Designing a minibinder against a Microvirga dehydrogenase

The target is a dehydrogenase from Microvirga.

Target sequence: MSRFNAMQAEACYDQIEQDIIRAYVQLALTPDHADGSRTIRLAQFGAVEVRLSEAPLEDTPPTVPPFWVEIYSYESDSIVDSCGCFEFDEDELSAAVELVIEAQQGQLLH

Starting binder: MRLELLDVEVVEPYVDEEGNRVISFLVVERDVETGELYRSIVDARLLRRGRRVIELNAEAGELLRRRARRRAQ

Folding the sequences together gives this model.
Amino acid sequence: MSRFNAMQAEACYDQIEQDIIRAYVQLALTPDHADGSRTIRLAQFGAVEVRLSEAPLEDTPPTVPPFWVEIYSYESDSIVDSCGCFEFDEDELSAAVELVIEAQQGQLLH
Amino acid sequence: MRLELLDVEVVEPYVDEEGNRVISFLVVERDVETGELYRSIVDARLLRRGRRVIELNAEAGELLRRRARRRAQ
Repeated sequence: MSRFNAMQAEACYDQIEQDIIRAYVQLALTPDHADGSRTIRLAQFGAVEVRLSEAPLEDTPPTVPPFWVEIYSYESDSIVDSCGCFEFDEDELSAAVELVIEAQQGQLLH
Repeated sequence: MRLELLDVEVVEPYVDEEGNRVISFLVVERDVETGELYRSIVDARLLRRGRRVIELNAEAGELLRRRARRRAQ
């Protein structure tokens, strides 16, 4: 199982990266983003759903990231993991991609 | 006027003159009242190490059409 994941990781990484960026574009283009947070569903792996969320600018301190990639569990009805992004710089985007890969692999190996 | 986002799809990724990956998206929106379709290109530029990774742009014409539609609401 591990070697399948390693051999697929490079292609999977690029696709997940592209999916996150696509969700960011979708979020930026939603015309009714006036009052608060928004959420775009990126993917679903078994019992978890991957989301990109934007926190309300008016209520978000500048030290708190406005964007969050979140792993939601249908089983626990809660966010079970997340990472915050200010601008999706190289480190933030990489961390978000790895978060999604880990969620996907957790559902496959489970 | 209200626009419904119908699709965001990759058009043609490329590498710019500075070596940054650029992912271009075709954005398709529909006026929910008339059914008219509107298309625009959004570029997401992935900047090299330690710089802002995602920079979005929109053509001035498409931006102006969007603003005009919002004002009509």

Every structure and binding outcome described here comes from computation, not from experimental measurement.

1. The first step puts serine in place of the binder's Pro13, a residue in strand 1 with no consistent target contact. Computed binding goes up, and this becomes the running best. Ser13 only grazes the target's Gln18, and the binder's Val42 and Val53 lose some packing, so the contacts do not explain the gain.

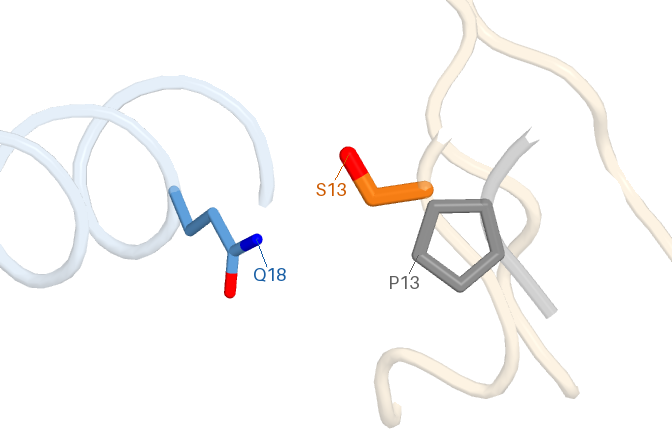
Serine (orange) in place of the binder's Pro13 (gray), with the target's Gln18 in blue. In every panel, a dashed line is a polar contact in that particular model; the discussion ignores those that don't recur across predictions.

2. Aspartate goes in place of the binder's Phe25, which lies in strand 2 against the target's Ile21, Arg22 and Val25. The design is predicted to bind far worse, and phenylalanine stays. No reliable bound arrangement emerges. A short, charged side chain is probably a poor match for this largely nonpolar stretch of target helix.

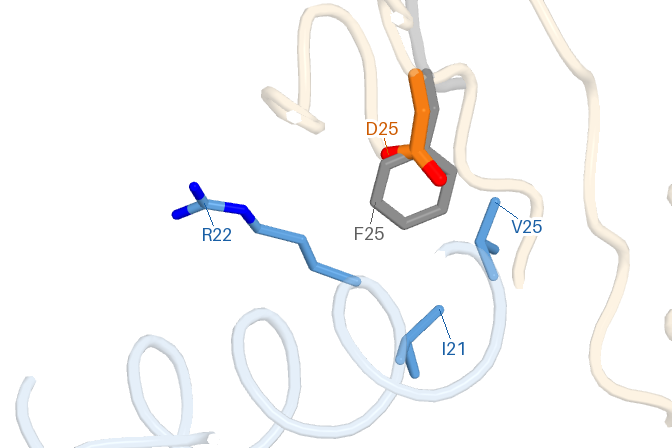
Aspartate in place of the binder's Phe25, with the target's Ile21, Arg22 and Val25.

3. This step tries tryptophan in place of the binder's Phe25, facing the same target residues: Ile21, Arg22 and Val25. It scores far below the running best and is dropped. Again the binder cannot be placed with confidence. Tryptophan is aromatic but bulkier, so taken with aspartate it suggests a site that needs both nonpolar character and something close to phenylalanine's shape.

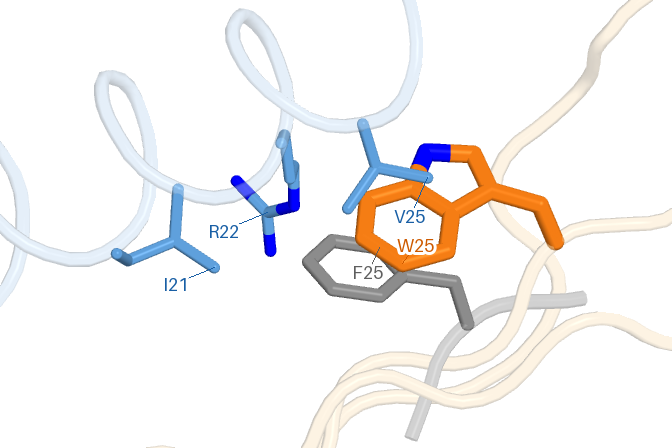
Tryptophan in place of the binder's Phe25, with the target's Ile21, Arg22 and Val25.

4. Next comes alanine in place of the binder's Val8, a strand 1 residue nestled against the target's Arg22, Val25 and Gln26. The substitution is predicted to diminish binding, so valine remains. Ala8 makes a backbone hydrogen bond to the target's Arg22, but the packing is gone. A lone methyl group likely cannot fill the space that valine occupies.

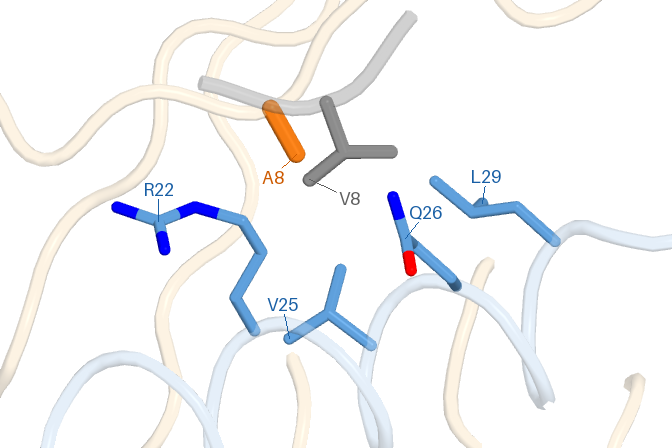
Alanine in place of the binder's Val8, with the target's Arg22, Val25, Gln26 and Leu29.

5. The binder receives isoleucine in place of Val27 in strand 2 and valine in place of Leu56 in strand 4. Val27 rests on the target's Leu29, while Leu56 brushes the target's Val25 and Ala28. Computed binding goes down, and neither substitution is kept. Ile27 still meets the same leucine, whereas Val56 has no lasting contact. The shorter reach at position 56 may be the cost, but the two effects cannot be separated.

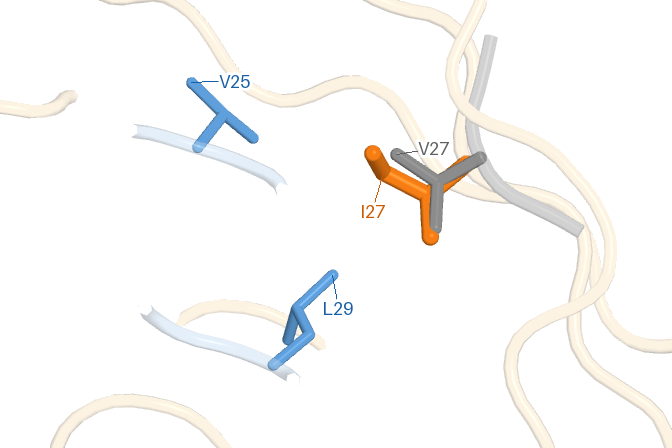
Isoleucine in place of the binder's Val27, with the target's Val25 and Leu29.

6. Alanine goes in place of the binder's Val10, in strand 1, which lightly touches the target's Gln18. Predicted binding is essentially unchanged, and the running best keeps valine. Ala10 settles against the same glutamine, suggesting that valine's extra bulk adds little here.

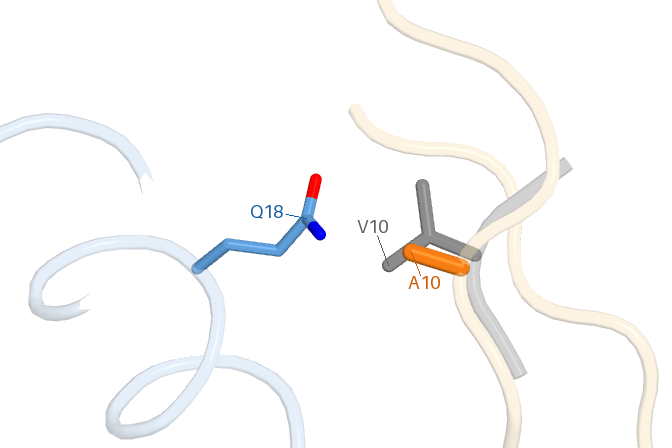
Alanine in place of the binder's Val10, with the target's Gln18.

7. The substitution here is tyrosine in place of the binder's Val53, a loop residue that skims the target's Glu87. The design scores about level with the running best and is not carried forward. Tyr53 reaches the target's Glu87, Phe88 and Asp89, but only glancingly, so the ring probably buries too little surface to matter.

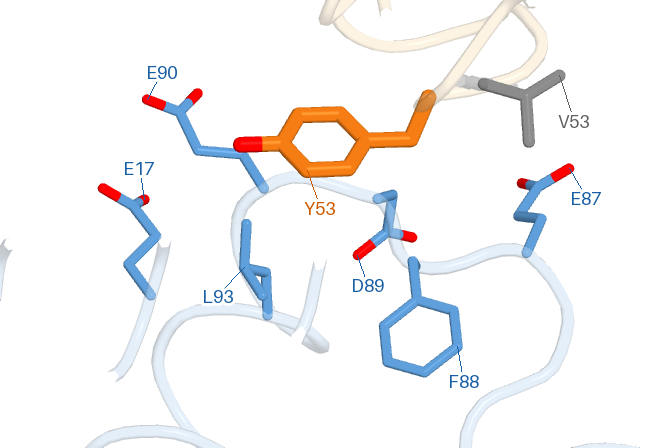
Tyrosine in place of the binder's Val53, with target residues including Glu87, Phe88 and Asp89.

8. In the same binder loop, methionine goes in place of Arg51, which forms a salt bridge with the target's Glu87. This is predicted to boost binding and gives a new running best. The binder shifts, with Met51 lying against the target's Ile21, Tyr24 and Phe88 and forming a backbone-to-backbone hydrogen bond with its Glu87. The binder's Val53 now meets the target's Tyr24 and Val25, and the binder's Val8 gains a backbone hydrogen bond to the target's Arg22. Covering nonpolar surface plausibly outweighs the lost salt bridge.

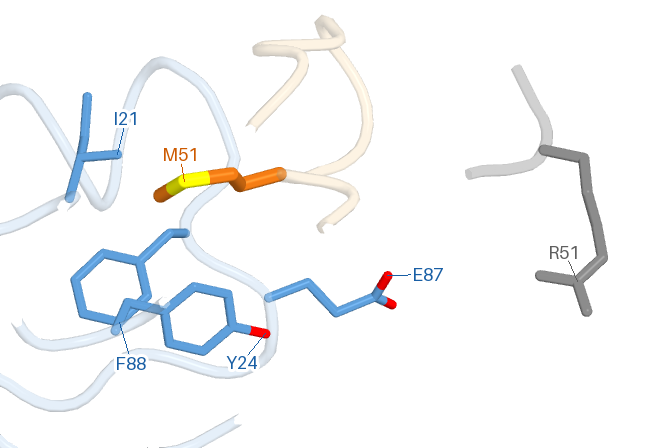
Methionine in place of the binder's Arg51, with the old binder overlaid on the new pose and the target's Ile21, Tyr24, Glu87 and Phe88 shown.

9. Three binder substitutions arrive together: aspartate in place of Glu12 in strand 1, and, in loops, arginine in place of Met51 and glycine in place of Ala58. Only Met51 steadily engages the target, through the packing and backbone bond just described. The result scores above the running best and replaces it. The binder shifts again, and Arg51 recovers its salt bridge with the target's Glu87, while Asp12 and Gly58 make no regular contact. The binder's Val8 and Val42 gain packing against the target's Val25, and the binder's Arg52 pairs backbones with the target's Asp89. The contacts that Val8 and Val53 gained in step 8 disappear. Since arginine alone scores below methionine, Asp12 or Gly58 may help indirectly, perhaps through backbone shape, but neither is tested on its own.

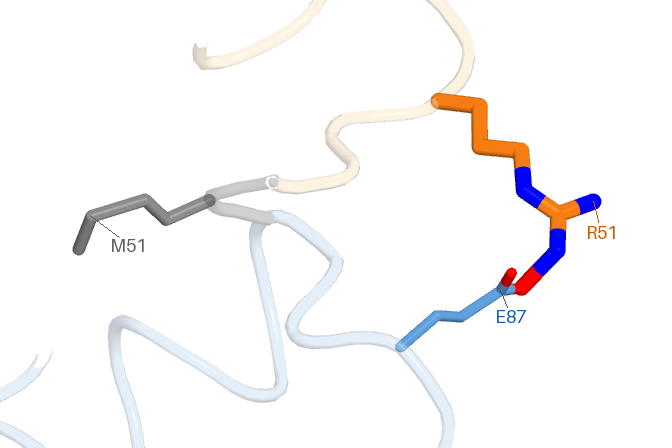
Arginine in place of the binder's Met51, with the old binder overlaid on the new pose and the target's Glu87 shown.

10. This step puts isoleucine in place of Arg71 in the binder's helix. The arginine forms a salt bridge with the target's Glu54, hydrogen bonds to the target backbone at Ala55 and Pro56, and leans on its Leu57 and Pro66. Computed binding goes down sharply, so arginine stays. Of those partners, Ile71 keeps only Leu57, and the binder's Arg52 also loses its backbone bond. The site likely depends on arginine's reach, charge and hydrogen bond donors, none of which isoleucine supplies.

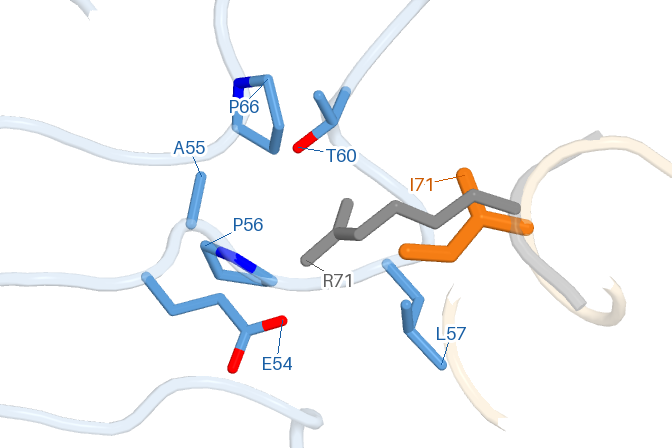
Isoleucine in place of the binder's Arg71, with the target's Glu54, Ala55, Pro56, Leu57, Thr60 and Pro66.

11. Valine goes in place of the binder's Ala44, in strand 3, which just reaches the target's Ile21. The design is expected to be a much weaker binder and is set aside. Val44 presses against that isoleucine, but the binder's Ile23 and Val42 lose their packing and its Arg52 loses its backbone bond. New polar contacts from the binder's Arg67 and Arg70 do not compensate. The added bulk may act as a wedge, lifting neighboring side chains off the target helix.

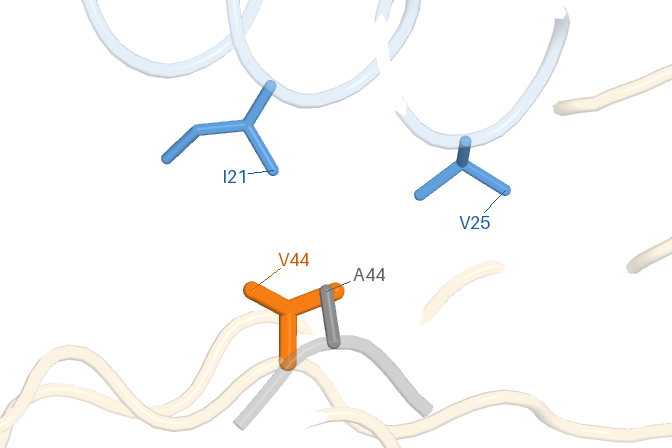
Valine in place of the binder's Ala44, with the target's Ile21 and Val25.

12. The binder takes proline in place of Val10 in strand 1 and arginine in place of Glu62 in its helix. Val10 now sits against the target's Gln18, and Glu62 has no stable target partner. The pair is predicted to bind better and becomes the running best. Pro10 keeps the glutamine contact, while Arg62 stays unengaged. The binder's Val8 regains its backbone bond to the target's Arg22, and the binder's Val53 meets the target's Asp89. The binder's Arg52 trades its backbone bond for a salt bridge with the target's Glu90, and the binder's Ile23 leaves the target's Ile21. Proline may stiffen the strand, or the charge reversal may suit this acidic target; neither can be credited alone.

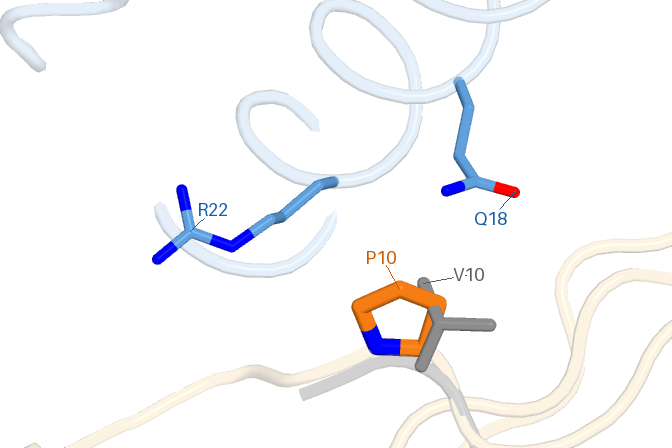
Proline in place of the binder's Val10, with the target's Gln18 and Arg22.

13. Next is arginine in place of the binder's Ile54, a strand 4 residue tucked against the target's Ile21, Tyr24 and Phe88. It scores far below the running best, so isoleucine is retained. Arg54 finds no consistent contact, and the binder also loses Val42's packing, Arg51's salt bridge and a backbone bond from Arg52. A new salt bridge from the binder's Arg49 to the target's Asp91 is not enough. The nonpolar patch probably cannot accommodate a buried charge.

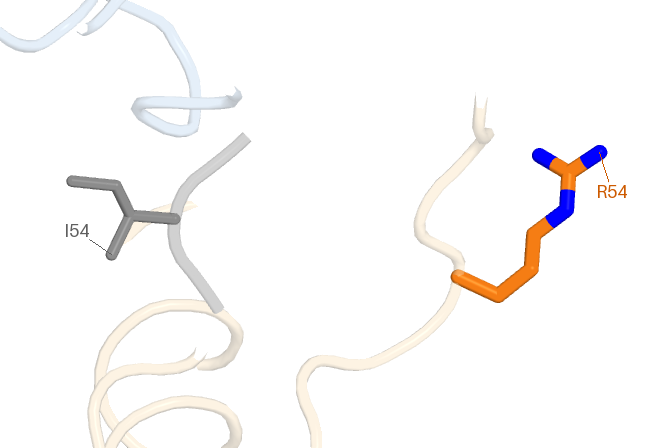
Arginine in place of the binder's Ile54, with the old binder overlaid on the new pose and no target residue near enough to draw.

14. Glutamine goes in place of the binder's Arg21, in strand 2, which forms a salt bridge with the target's Glu17. The design is predicted to bind worse and is not kept. Gln21 only brushes the glutamate, and the binder loses Val8's backbone bond and Val53's contact with the target's Asp89. A shorter, neutral amide seems unable to stand in for the charge pair.

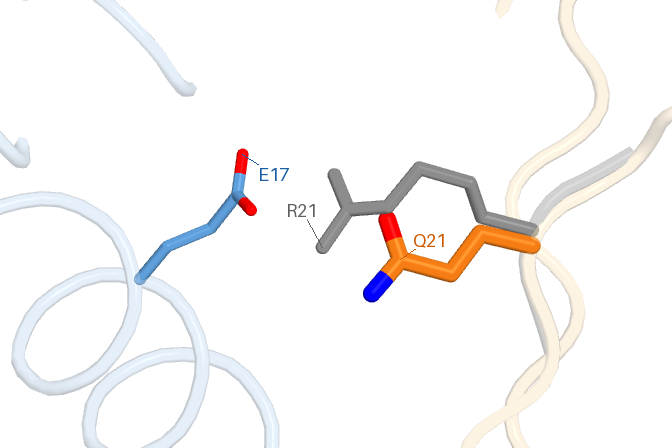
Glutamine in place of the binder's Arg21, with the target's Glu17.

15. This step tries asparagine in place of the binder's Ile23, a strand 2 residue resting on the target's Gln18. Computed binding holds about steady, and the running best is unchanged. Asn23 hydrogen bonds to that glutamine, while the binder's Ile54 loses contact with the target's Ile21. The polar bond may roughly offset the lost packing.

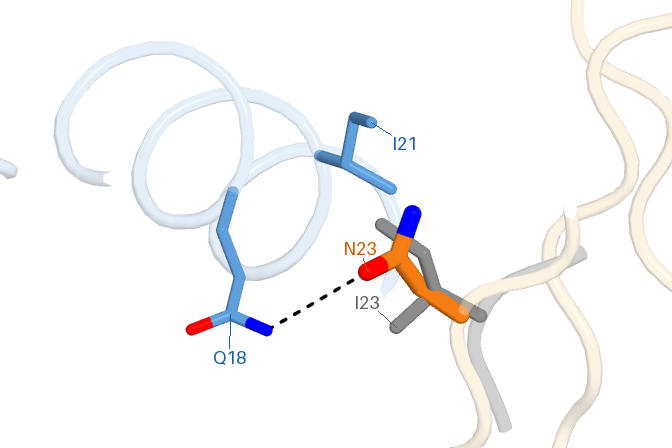
Asparagine in place of the binder's Ile23, with the target's Gln18 and Ile21.

16. Lysine goes in place of the binder's Arg52, a loop residue that holds the target's Glu90 through a salt bridge and a backbone-to-backbone hydrogen bond. The design scores on a par with the running best, which keeps arginine. Lys52 preserves the backbone bond but not the salt bridge, and the binder's Val8 loses its own backbone bond. This particular charge pair therefore appears to contribute little.

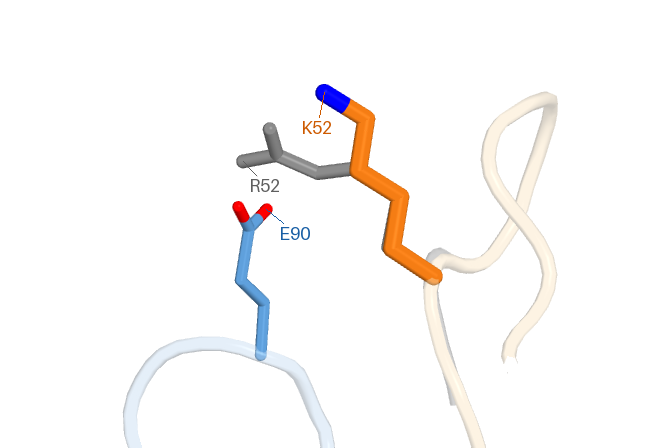
Lysine in place of the binder's Arg52, with the target's Glu90.

17. In the binder's helix, lysine goes in place of Glu59, which has no persistent contact with the target. Predicted binding stays much the same, and glutamate remains. Lys59 lies against the target's Leu29, presumably through its hydrocarbon stem, but the contact may be too exposed to add much.

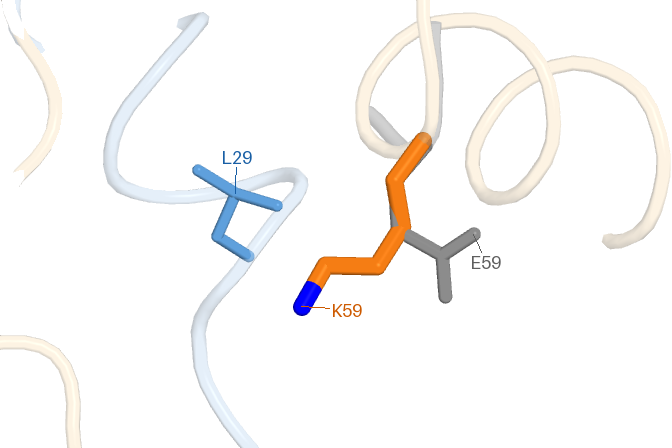
Lysine in place of the binder's Glu59, with the target's Leu29.

The best design overall comes from step 12 and is predicted to bind far better than the start, with a confidently modelled interface. It carries Pro10, Asp12, Ser13, Gly58 and Arg62, with position 51 back at its original arginine.

Final binder: MRLELLDVEPVDSYVDEEGNRVISFLVVERDVETGELYRSIVDARLLRRGRRVIELNGEAGRLLRRRARRRAQ

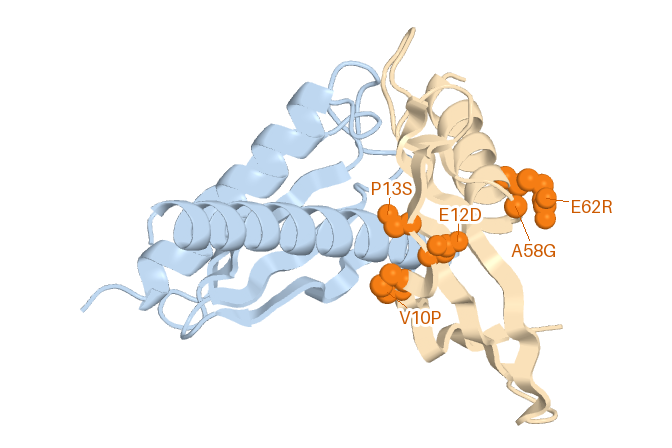
The whole final complex, with the target in pale blue, the binder in pale orange and the side chains that differ from the start as orange spheres.

The predictions favor a binder that covers the target's Ile21, Tyr24, Val25 and Phe88 with closely fitted nonpolar side chains. On the binder, that means phenylalanine at 25, isoleucine at 54 and valine at 8, with a small alanine at 44. The binder's Val27 and Leu56 are also favored over the isoleucine and valine pair.

Around that core, the predictions favor binder arginines at 71 and 21, facing the target's Glu54 and Glu17 respectively. Binder position 51 can use either methionine for nonpolar packing or arginine for a salt bridge, depending on the pose and the accompanying substitutions. Binder positions 10, 23, 52, 53 and 59 tolerate the alternatives tried.

For predicted binding, the binder changes to avoid are a charge at 25 or 54, extra bulk at 25 or 44, a smaller side chain at 8, and loss of the arginine at 21 or 71.